Reading substitutions in a minibinder against a Littorina saxatilis protein

The target is an Apple domain-containing protein from Littorina saxatilis.

Target sequence: MGLTTTVMLLLVVTIAHAWSSKQVCRRNAWLEKPCAAPEDCKVKMSECFKGRCLCTPGFYYSIRSNTCVTQCSPSDLSDSYLTYLDSFLHSSLAYYEQESELTADSLQNCSALCLSQQLCHSFGFLTGIGLHACLMFDVIAADVIPTRFSRVFSETFSHVGVQATSTFYQRKCA

Starting binder: NEEREEDKRGLERVRRIIKRKGSITPIEAQVVVIITYFIMIAEGLEDDEKVLAAHKKLLENPTLDTLDELIDEAIEALN

The two are predicted to dock like this:
Amino acid sequence: MGLTTTVMLLLVVTIAHAWSSKQVCRRNAWLEKPCAAPEDCKVKMSECFKGRCLCTPGFYYSIRSNTCVTQCSPSDLSDSYLTYLDSFLHSSLAYYEQESELTADSLQNCSALCLSQQLCHSFGFLTGIGLHACLMFDVIAADVIPTRFSRVFSETFSHVGVQATSTFYQRKCA
Amino acid sequence: NEEREEDKRGLERVRRIIKRKGSITPIEAQVVVIITYFIMIAEGLEDDEKVLAAHKKLLENPTLDTLDELIDEAIEALN
Repeated sequence: MGLTTTVMLLLVVTIAHAWSSKQVCRRNAWLEKPCAAPEDCKVKMSECFKGRCLCTPGFYYSIRSNTCVTQCSPSDLSDSYLTYLDSFLHSSLAYYEQESELTADSLQNCSALCLSQQLCHSFGFLTGIGLHACLMFDVIAADVIPTRFSRVFSETFSHVGVQATSTFYQRKCA
Repeated sequence: NEEREEDKRGLERVRRIIKRKGSITPIEAQVVVIITYFIMIAEGLEDDEKVLAAHKKLLENPTLDTLDELIDEAIEALN
């Protein structure tokens, strides 16, 4: 009863305390967690986006500070992305240096193309029957995005004879 | 309207890039239609019948002439 029981009680308390601390850290430090309501997303300038905590569109996720920030210098752009499912950025500002950048063989190729360029902060990847399109964007401004970002993919593309899905990828900031 | 002027400049940019190559492929035509339609949706012009007809012409017959028709109709709708 003495030593063995005391060790087991200390282990249980230590495990429970560690579990509680881990839960708090995950809620406060982990963007991209599941959510059901706006208050579930504790990262500054984040929101519950289709069941996961993401930065409000137009903000960069700063990995170091665990916040959503308005600016990310080109040297701080990371090699990973936040993914906004079934979303698109309207922009006549999508940049193209060559026509080959309008079409991509795969999501991986579009992602790699964006990572290879200082100007590329985000990309939209559109896929459908016979369609792969890579739309790269060199600037994301929080004051512009609210009027130019759609959180709902429209089926109006069938109206013009194109059937596609769209996903938006925003580079994280280191 | 500054948003519509920016939209027109974007359409001219897409036209310029493709014309620099000297031809347009069926896949490029689909991308141009998608880009143009995003602009129309954002401006509440997605039901413009001349633009919709020009979308179909470009998709069915990808040429620099059908590209110009679409871009011209979209720019006119934005005026």

The structures here are modelled, and every verdict on binding is a prediction from those models rather than a measurement.

Would a mutant with V to E at position 33 and L to Y at position 52 lose grip on the target? Yes, it is predicted to hold more loosely than the starting binder, with no reliable bound arrangement. Binder V33, in helix 2, rests on target V160, while L52, in helix 3, grazes target H159 and V160. A charge beside that nonpolar surface may be costly, though the bulkier tyrosine could also contribute.

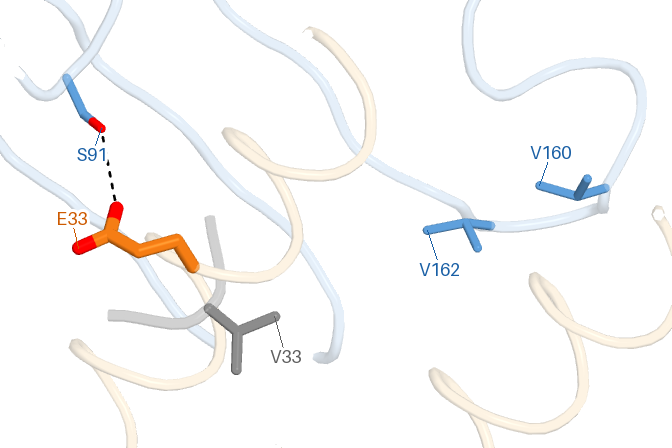
V to E at position 33 near target V160 and V162, with the old side chain gray, the new one orange and target residues blue. Only one of the repeated predictions is pictured each time, with dashes for its possible hydrogen bonds; only those that persist from model to model count as bonds in the text.

Is binding tighter or looser after A to D at position 42? Neither, the prediction says. This helix 2 alanine lies against target H90. Aspartate keeps that contact, adds a hydrogen bond to it and forms a salt bridge with target R148. Binder R13, however, loses its hydrogen bond to the target S92 backbone, perhaps offsetting the gain. The starting binder remains the current lead.

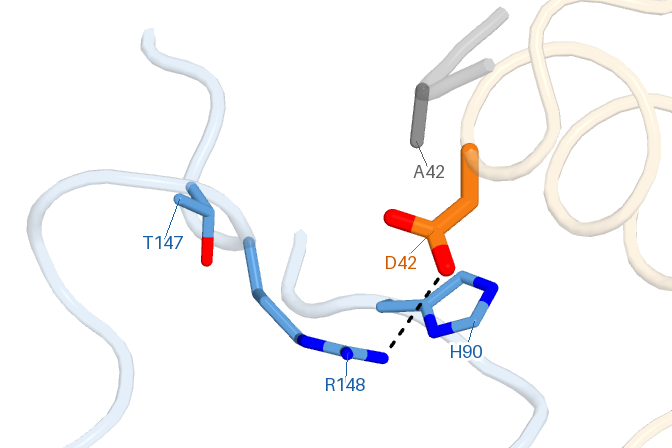
A to D at position 42, with target H90, T147 and R148.

Is the mutant with V to I at position 33 a poorer binder than the current lead? No, it is predicted to be about equivalent. Isoleucine keeps the site nonpolar but only brushes target V160, so its extra carbon seems to add nothing useful. Valine stays.

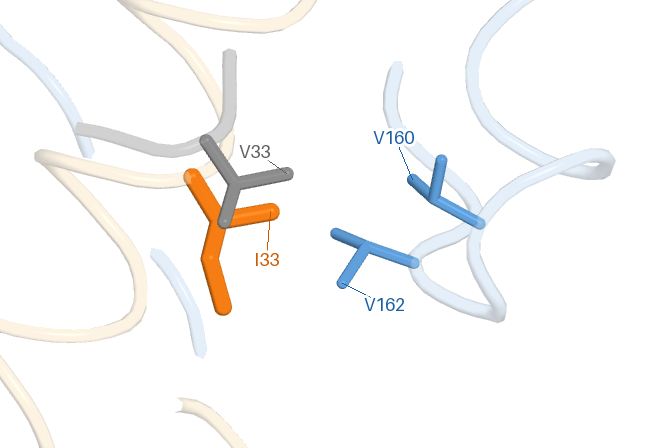
V to I at position 33, with target V160 and V162.

Is I to N at position 34 worth making? Probably not, as predicted binding falls sharply. Binder I34, in helix 2, nestles among target L126, L131, F157 and V162. The mutant has no dependable docked structure, plausibly because a polar amide finds no hydrogen-bonding partners among these greasy side chains.

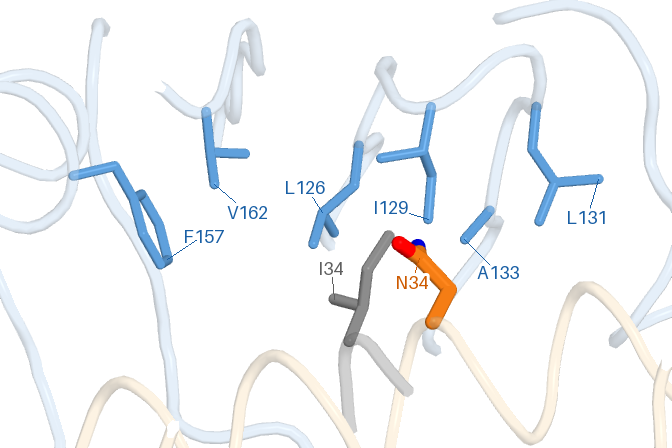
I to N at position 34, with target L126, L131, F157 and V162.

What is the expected outcome of E to P at position 6 with I to A at position 35? Binding is likely impaired, and the model cannot place the mutant with confidence. Binder E6, in helix 1, touches target L93, and I35, in helix 2, meets target L135. Proline can disrupt a helix and alanine removes hydrophobic bulk, so either could be responsible.

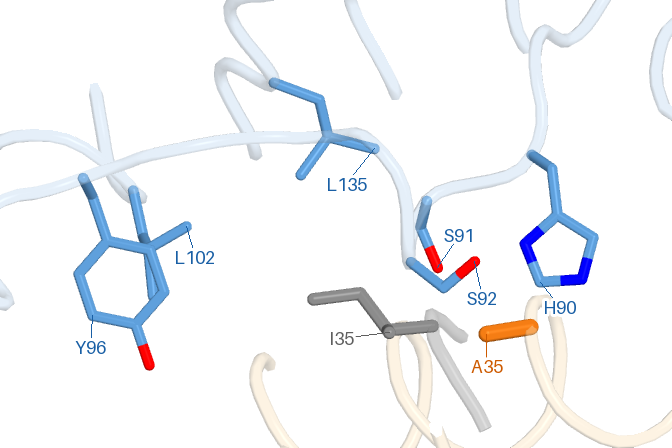
I to A at position 35, with target H90, L102 and L135.

Does I to Y at position 17 make the binder stickier? Yes, it is predicted to be stickier. In helix 1, isoleucine touches target Y96 and E99, whereas tyrosine lies against Y96 and L102. Binder R13 and V14 also settle against Y96, and V33 reaches target V162. The broad ring appears to suit this aromatic and aliphatic patch. This mutant becomes the current lead.

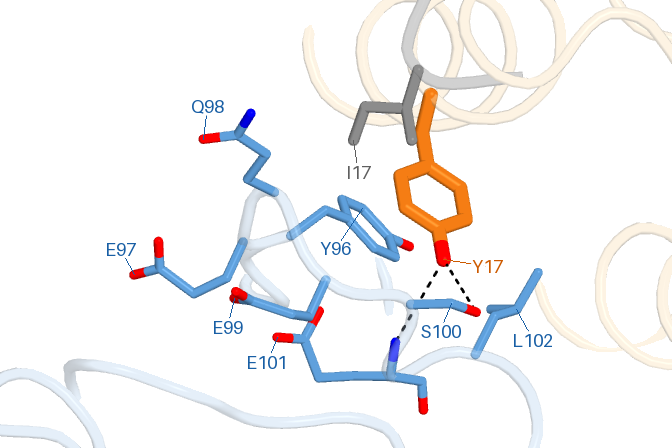
I to Y at position 17, with target Y96, E99 and L102.

Would E to P at position 3 with Y to S at position 37 loosen the grip? Yes, the predicted grip is far weaker, and no convincing complex emerges. Binder E3, early in helix 1, only skims target T147 and R148, but Y37, in helix 2, covers target F157, H159 and V160. Losing that ring is the likelier cause, although the proline is not tested separately.

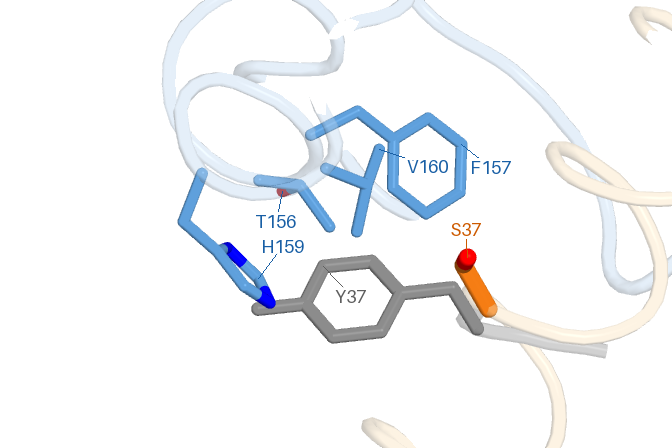
Y to S at position 37, with target T156, F157, H159 and V160.

Is binding tighter or looser after E to R at position 6 and D to T at position 7? It is predicted to be much looser, with the binder's placement uncertain. In helix 1, E6 hardly reaches target S92, while D7 forms a salt bridge with target R148. Removing both acids and adding a positive charge probably makes this stretch a poor partner for that arginine.

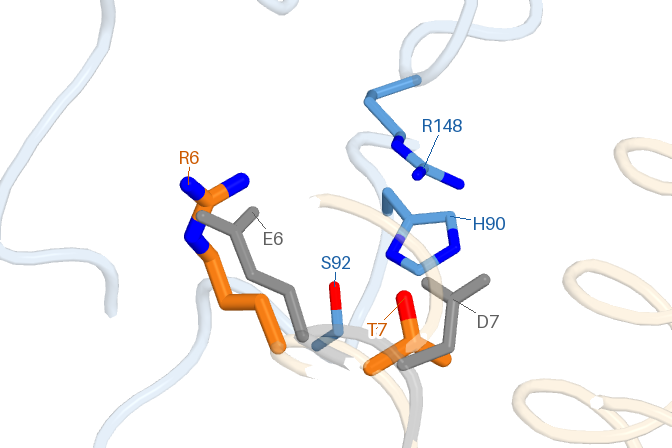
E to R at position 6 and D to T at position 7, laid onto the earlier design's pose, with target H90, S92 and R148.

Is the mutant with R to K at position 13 and I to L at position 39 a poorer binder? Yes, a much poorer one by prediction, with no trustworthy bound structure. Binder R13, in helix 1, hydrogen-bonds to the target S92 backbone and leans on Y96. Binder I39, in helix 2, contacts target H90 and S92. Both substitutions look conservative, and the contacts do not explain so large a drop.

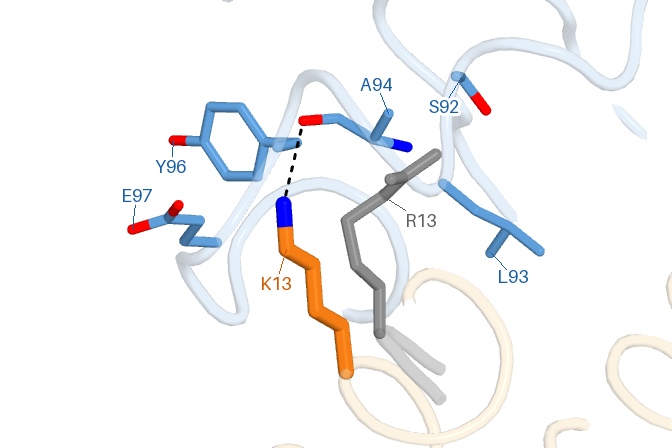
R to K at position 13, with target S92, L93 and Y96.

Is V to L at position 31 worth making? Probably not here, since binding is predicted to fall. Both side chains reach from helix 2 to target L102 and A133. Elsewhere, binder Y17 loses target Y96, I34 loses F153 and I35 loses S91, while binder F38 and H55 gain contacts. The longer side chain may nudge this lead into a less favorable fit.

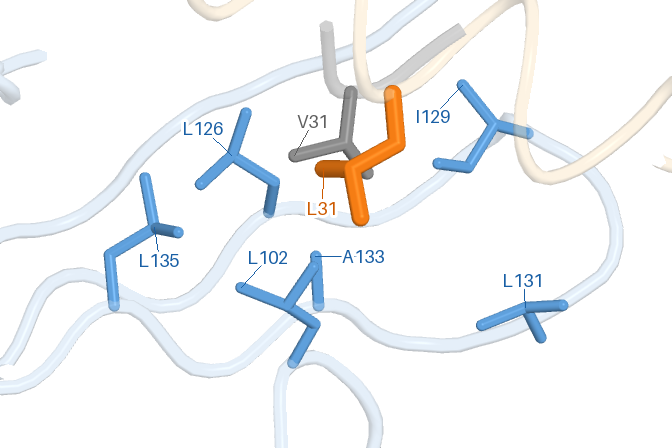
V to L at position 31, with target L102, A133 and L135.

What is expected from R to Y at position 13? Binding is likely impaired relative to the current lead. Tyrosine gives up arginine's hydrogen bond to the target S92 backbone and only grazes Y96 and E97. Binder V14 and Y17 also lose target Y96, and I27 loses T103. In this setting the ring seems to find no snug seat.

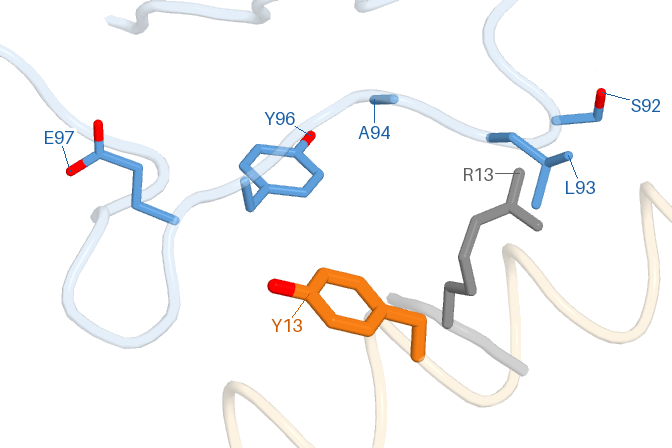
R to Y at position 13, with target S92, Y96 and E97.

Does R to K at position 20 make the binder stickier? No, it is predicted to be less sticky. This helix 1 arginine just reaches target Q98, and lysine makes no lasting contact. Binder V31 also loses target L102. These small changes do not clearly explain the decline.

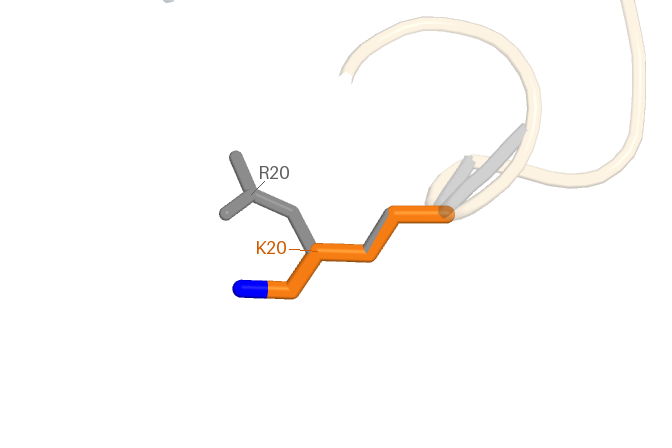
R to K at position 20, with the old binder laid onto the new pose and no target residue close enough to draw.

Would D to S at position 7 with K to A at position 21 cost the binder its grip? Yes, the predicted loss is large, and the model finds no firm docking arrangement. Both sites are in helix 1. Binder K21 has no consistent target contact, so suspicion falls on the loss of D7's salt bridge to target R148, though that substitution is not isolated.

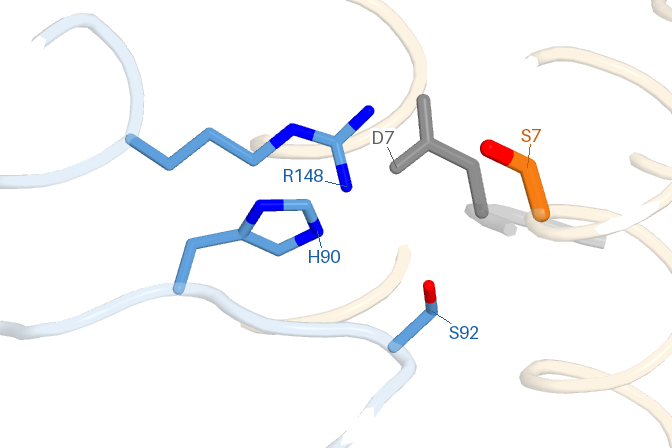
D to S at position 7, with target H90, S92 and R148.

Is binding tighter or looser after V to L at position 14 and V to Y at position 33? Looser, according to the model. Leucine in helix 1 keeps valine's contact with target Y96. Tyrosine at 33 keeps target V162 but loses V160, and binder Y37 loses target H159. The ring may be too bulky here, but the leucine could share the blame.

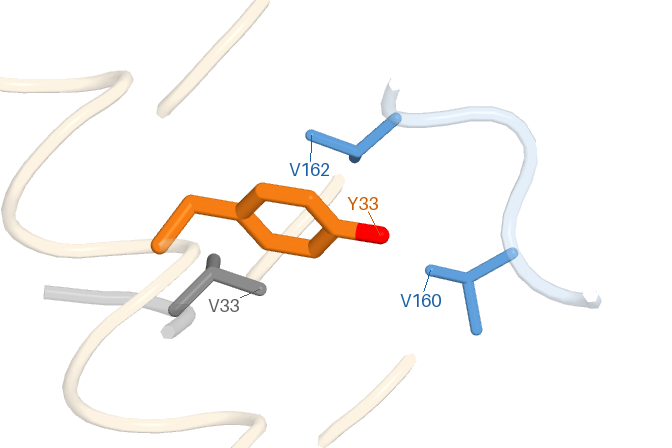
V to Y at position 33, with target V160 and V162.

Is the mutant with I to E at position 27 and F to G at position 38 a poorer binder? No, it is predicted to be a better one. Both sites are in helix 2. Glutamate keeps isoleucine's contact with target T103, adds G130 and L131, and hydrogen-bonds to the H132 backbone. Glycine gives up phenylalanine's packing against target F88, H90, S150 and F157, merely brushing H90 and F157. Binder Y17 gains target E101 and A42 gains R148, while R13 and Y17 leave Y96. The new loop contacts may help, or removing the ring may let the helix reseat. Both substitutions pass into the current lead.

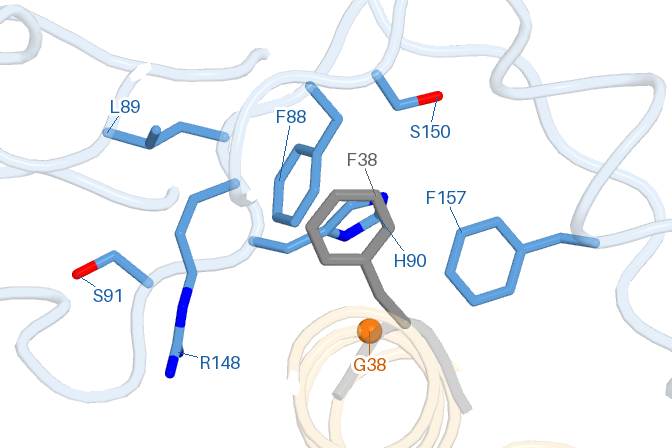
F to G at position 38, with target F88, H90, S150 and F157.

Are E to T at position 27 and E to W at position 43 worth making? Not for binding, where no real change is expected. Threonine still touches target T103 and L131, and its backbone hydrogen-bond partner is G130 rather than H132. Tryptophan, in helix 2, trades a salt bridge with target R148 for a glancing touch, and binder Y17 loses some loop contacts. Neither glutamate seems essential, but the current lead keeps both.

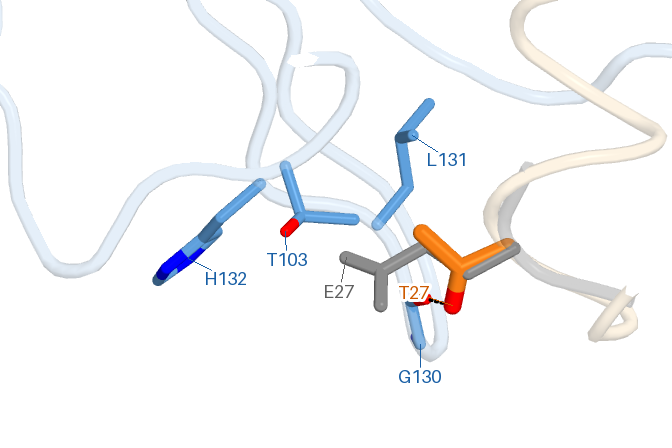
E to T at position 27, with target T103, G130, L131 and H132.

What is expected from R to Y at position 13 together with V to L at position 31? Binding is likely much improved. In the current lead, R13 only skims target S92, L93 and A94. Tyrosine instead lies against Y95, Y96, E99 and L102 and hydrogen-bonds to the E99 and S100 backbones. Position 31 moves from target L102 and L135 to A133, perhaps making room for the ring. Binder R9 gains target Y96, and Y17 and R20 form polar bonds with target E101, although binder E27 loses T103 and H132. Each substitution alone lowered predicted binding in the previous lead, so the gain may depend on their pairing, on the changes at 27 and 38, or on both. This mutant becomes the current lead.

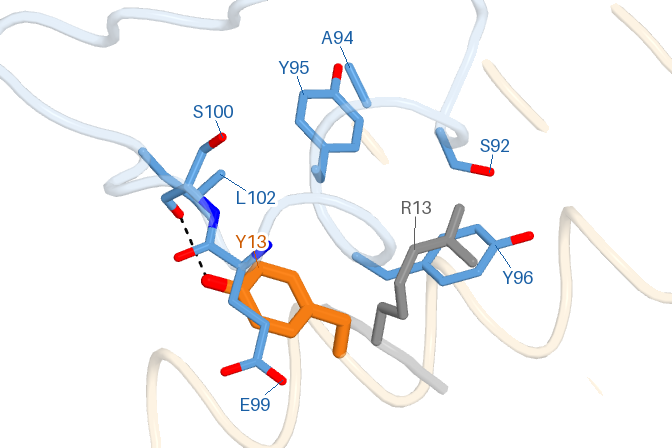
R to Y at position 13, with target Y95, Y96, E99, S100 and L102.

Do E to R at position 3 and I to H at position 34 make the binder stickier? No, it is predicted to be far less sticky. Position 3 merely swaps a faint contact with target R148 for one with I145. Histidine at 34 retains target L126, F153 and F157 but loses F88, I129 and V162. Binder D7's salt bridge and the hydrogen bonds from E6 and Q30 also vanish. A polar ring probably fits this pocket badly, though the added arginine may contribute.

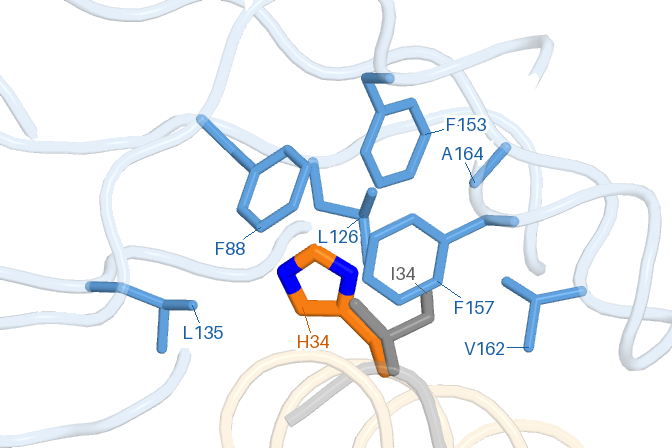
I to H at position 34, with target F88, L126, F153, F157 and V162.

The best design overall carries Y13, Y17, E27, L31 and G38, and is predicted to bind far better than the starting binder.

Final binder: NEEREEDKRGLEYVRRYIKRKGSITPEEAQLVVIITYGIMIAEGLEDDEKVLAAHKKLLENPTLDTLDELIDEAIEALN

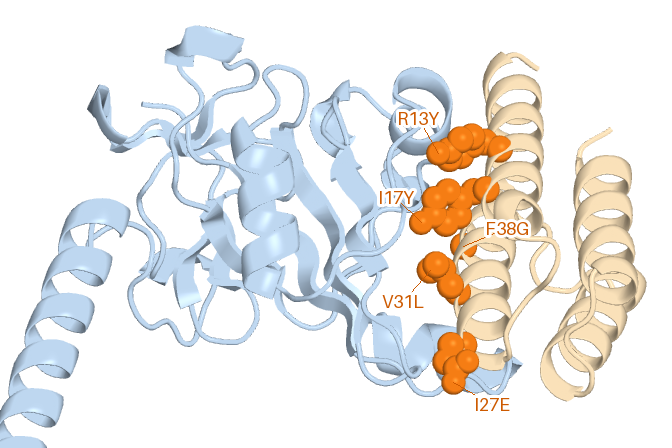
The final complex, with the target pale blue, the binder pale orange and side chains that differ from the start as orange spheres.

The predictions favor a hydrophobic center on helix 2. Binder position 34 suits isoleucine, which fills the pocket lined by target F88, L126, I129, F153, F157 and V162. Around it, they favor a compact nonpolar residue at 33 against target V160 and V162 and, on evidence from paired substitutions, isoleucine at 35 against L135 and an aromatic ring at 37 over F157 and V160.

On helix 1, they favor tyrosines at 13 and 17, which combine packing and hydrogen bonding along target Y95 to L102. Tyrosine at 13 pays off only in a design that also has L31, E27 and G38. An acid at 7 facing target R148 appears more important than the one at 43, and arginine is preferred to lysine at 20, where it ends up paired with target E101.

The models argue against polar residues at 34 and, less directly, against charge or bulk at 33, prolines in helix 1 and removing the acid at 7. They also caution against judging a substitution in only one setting, since its neighbors can reverse the predicted effect.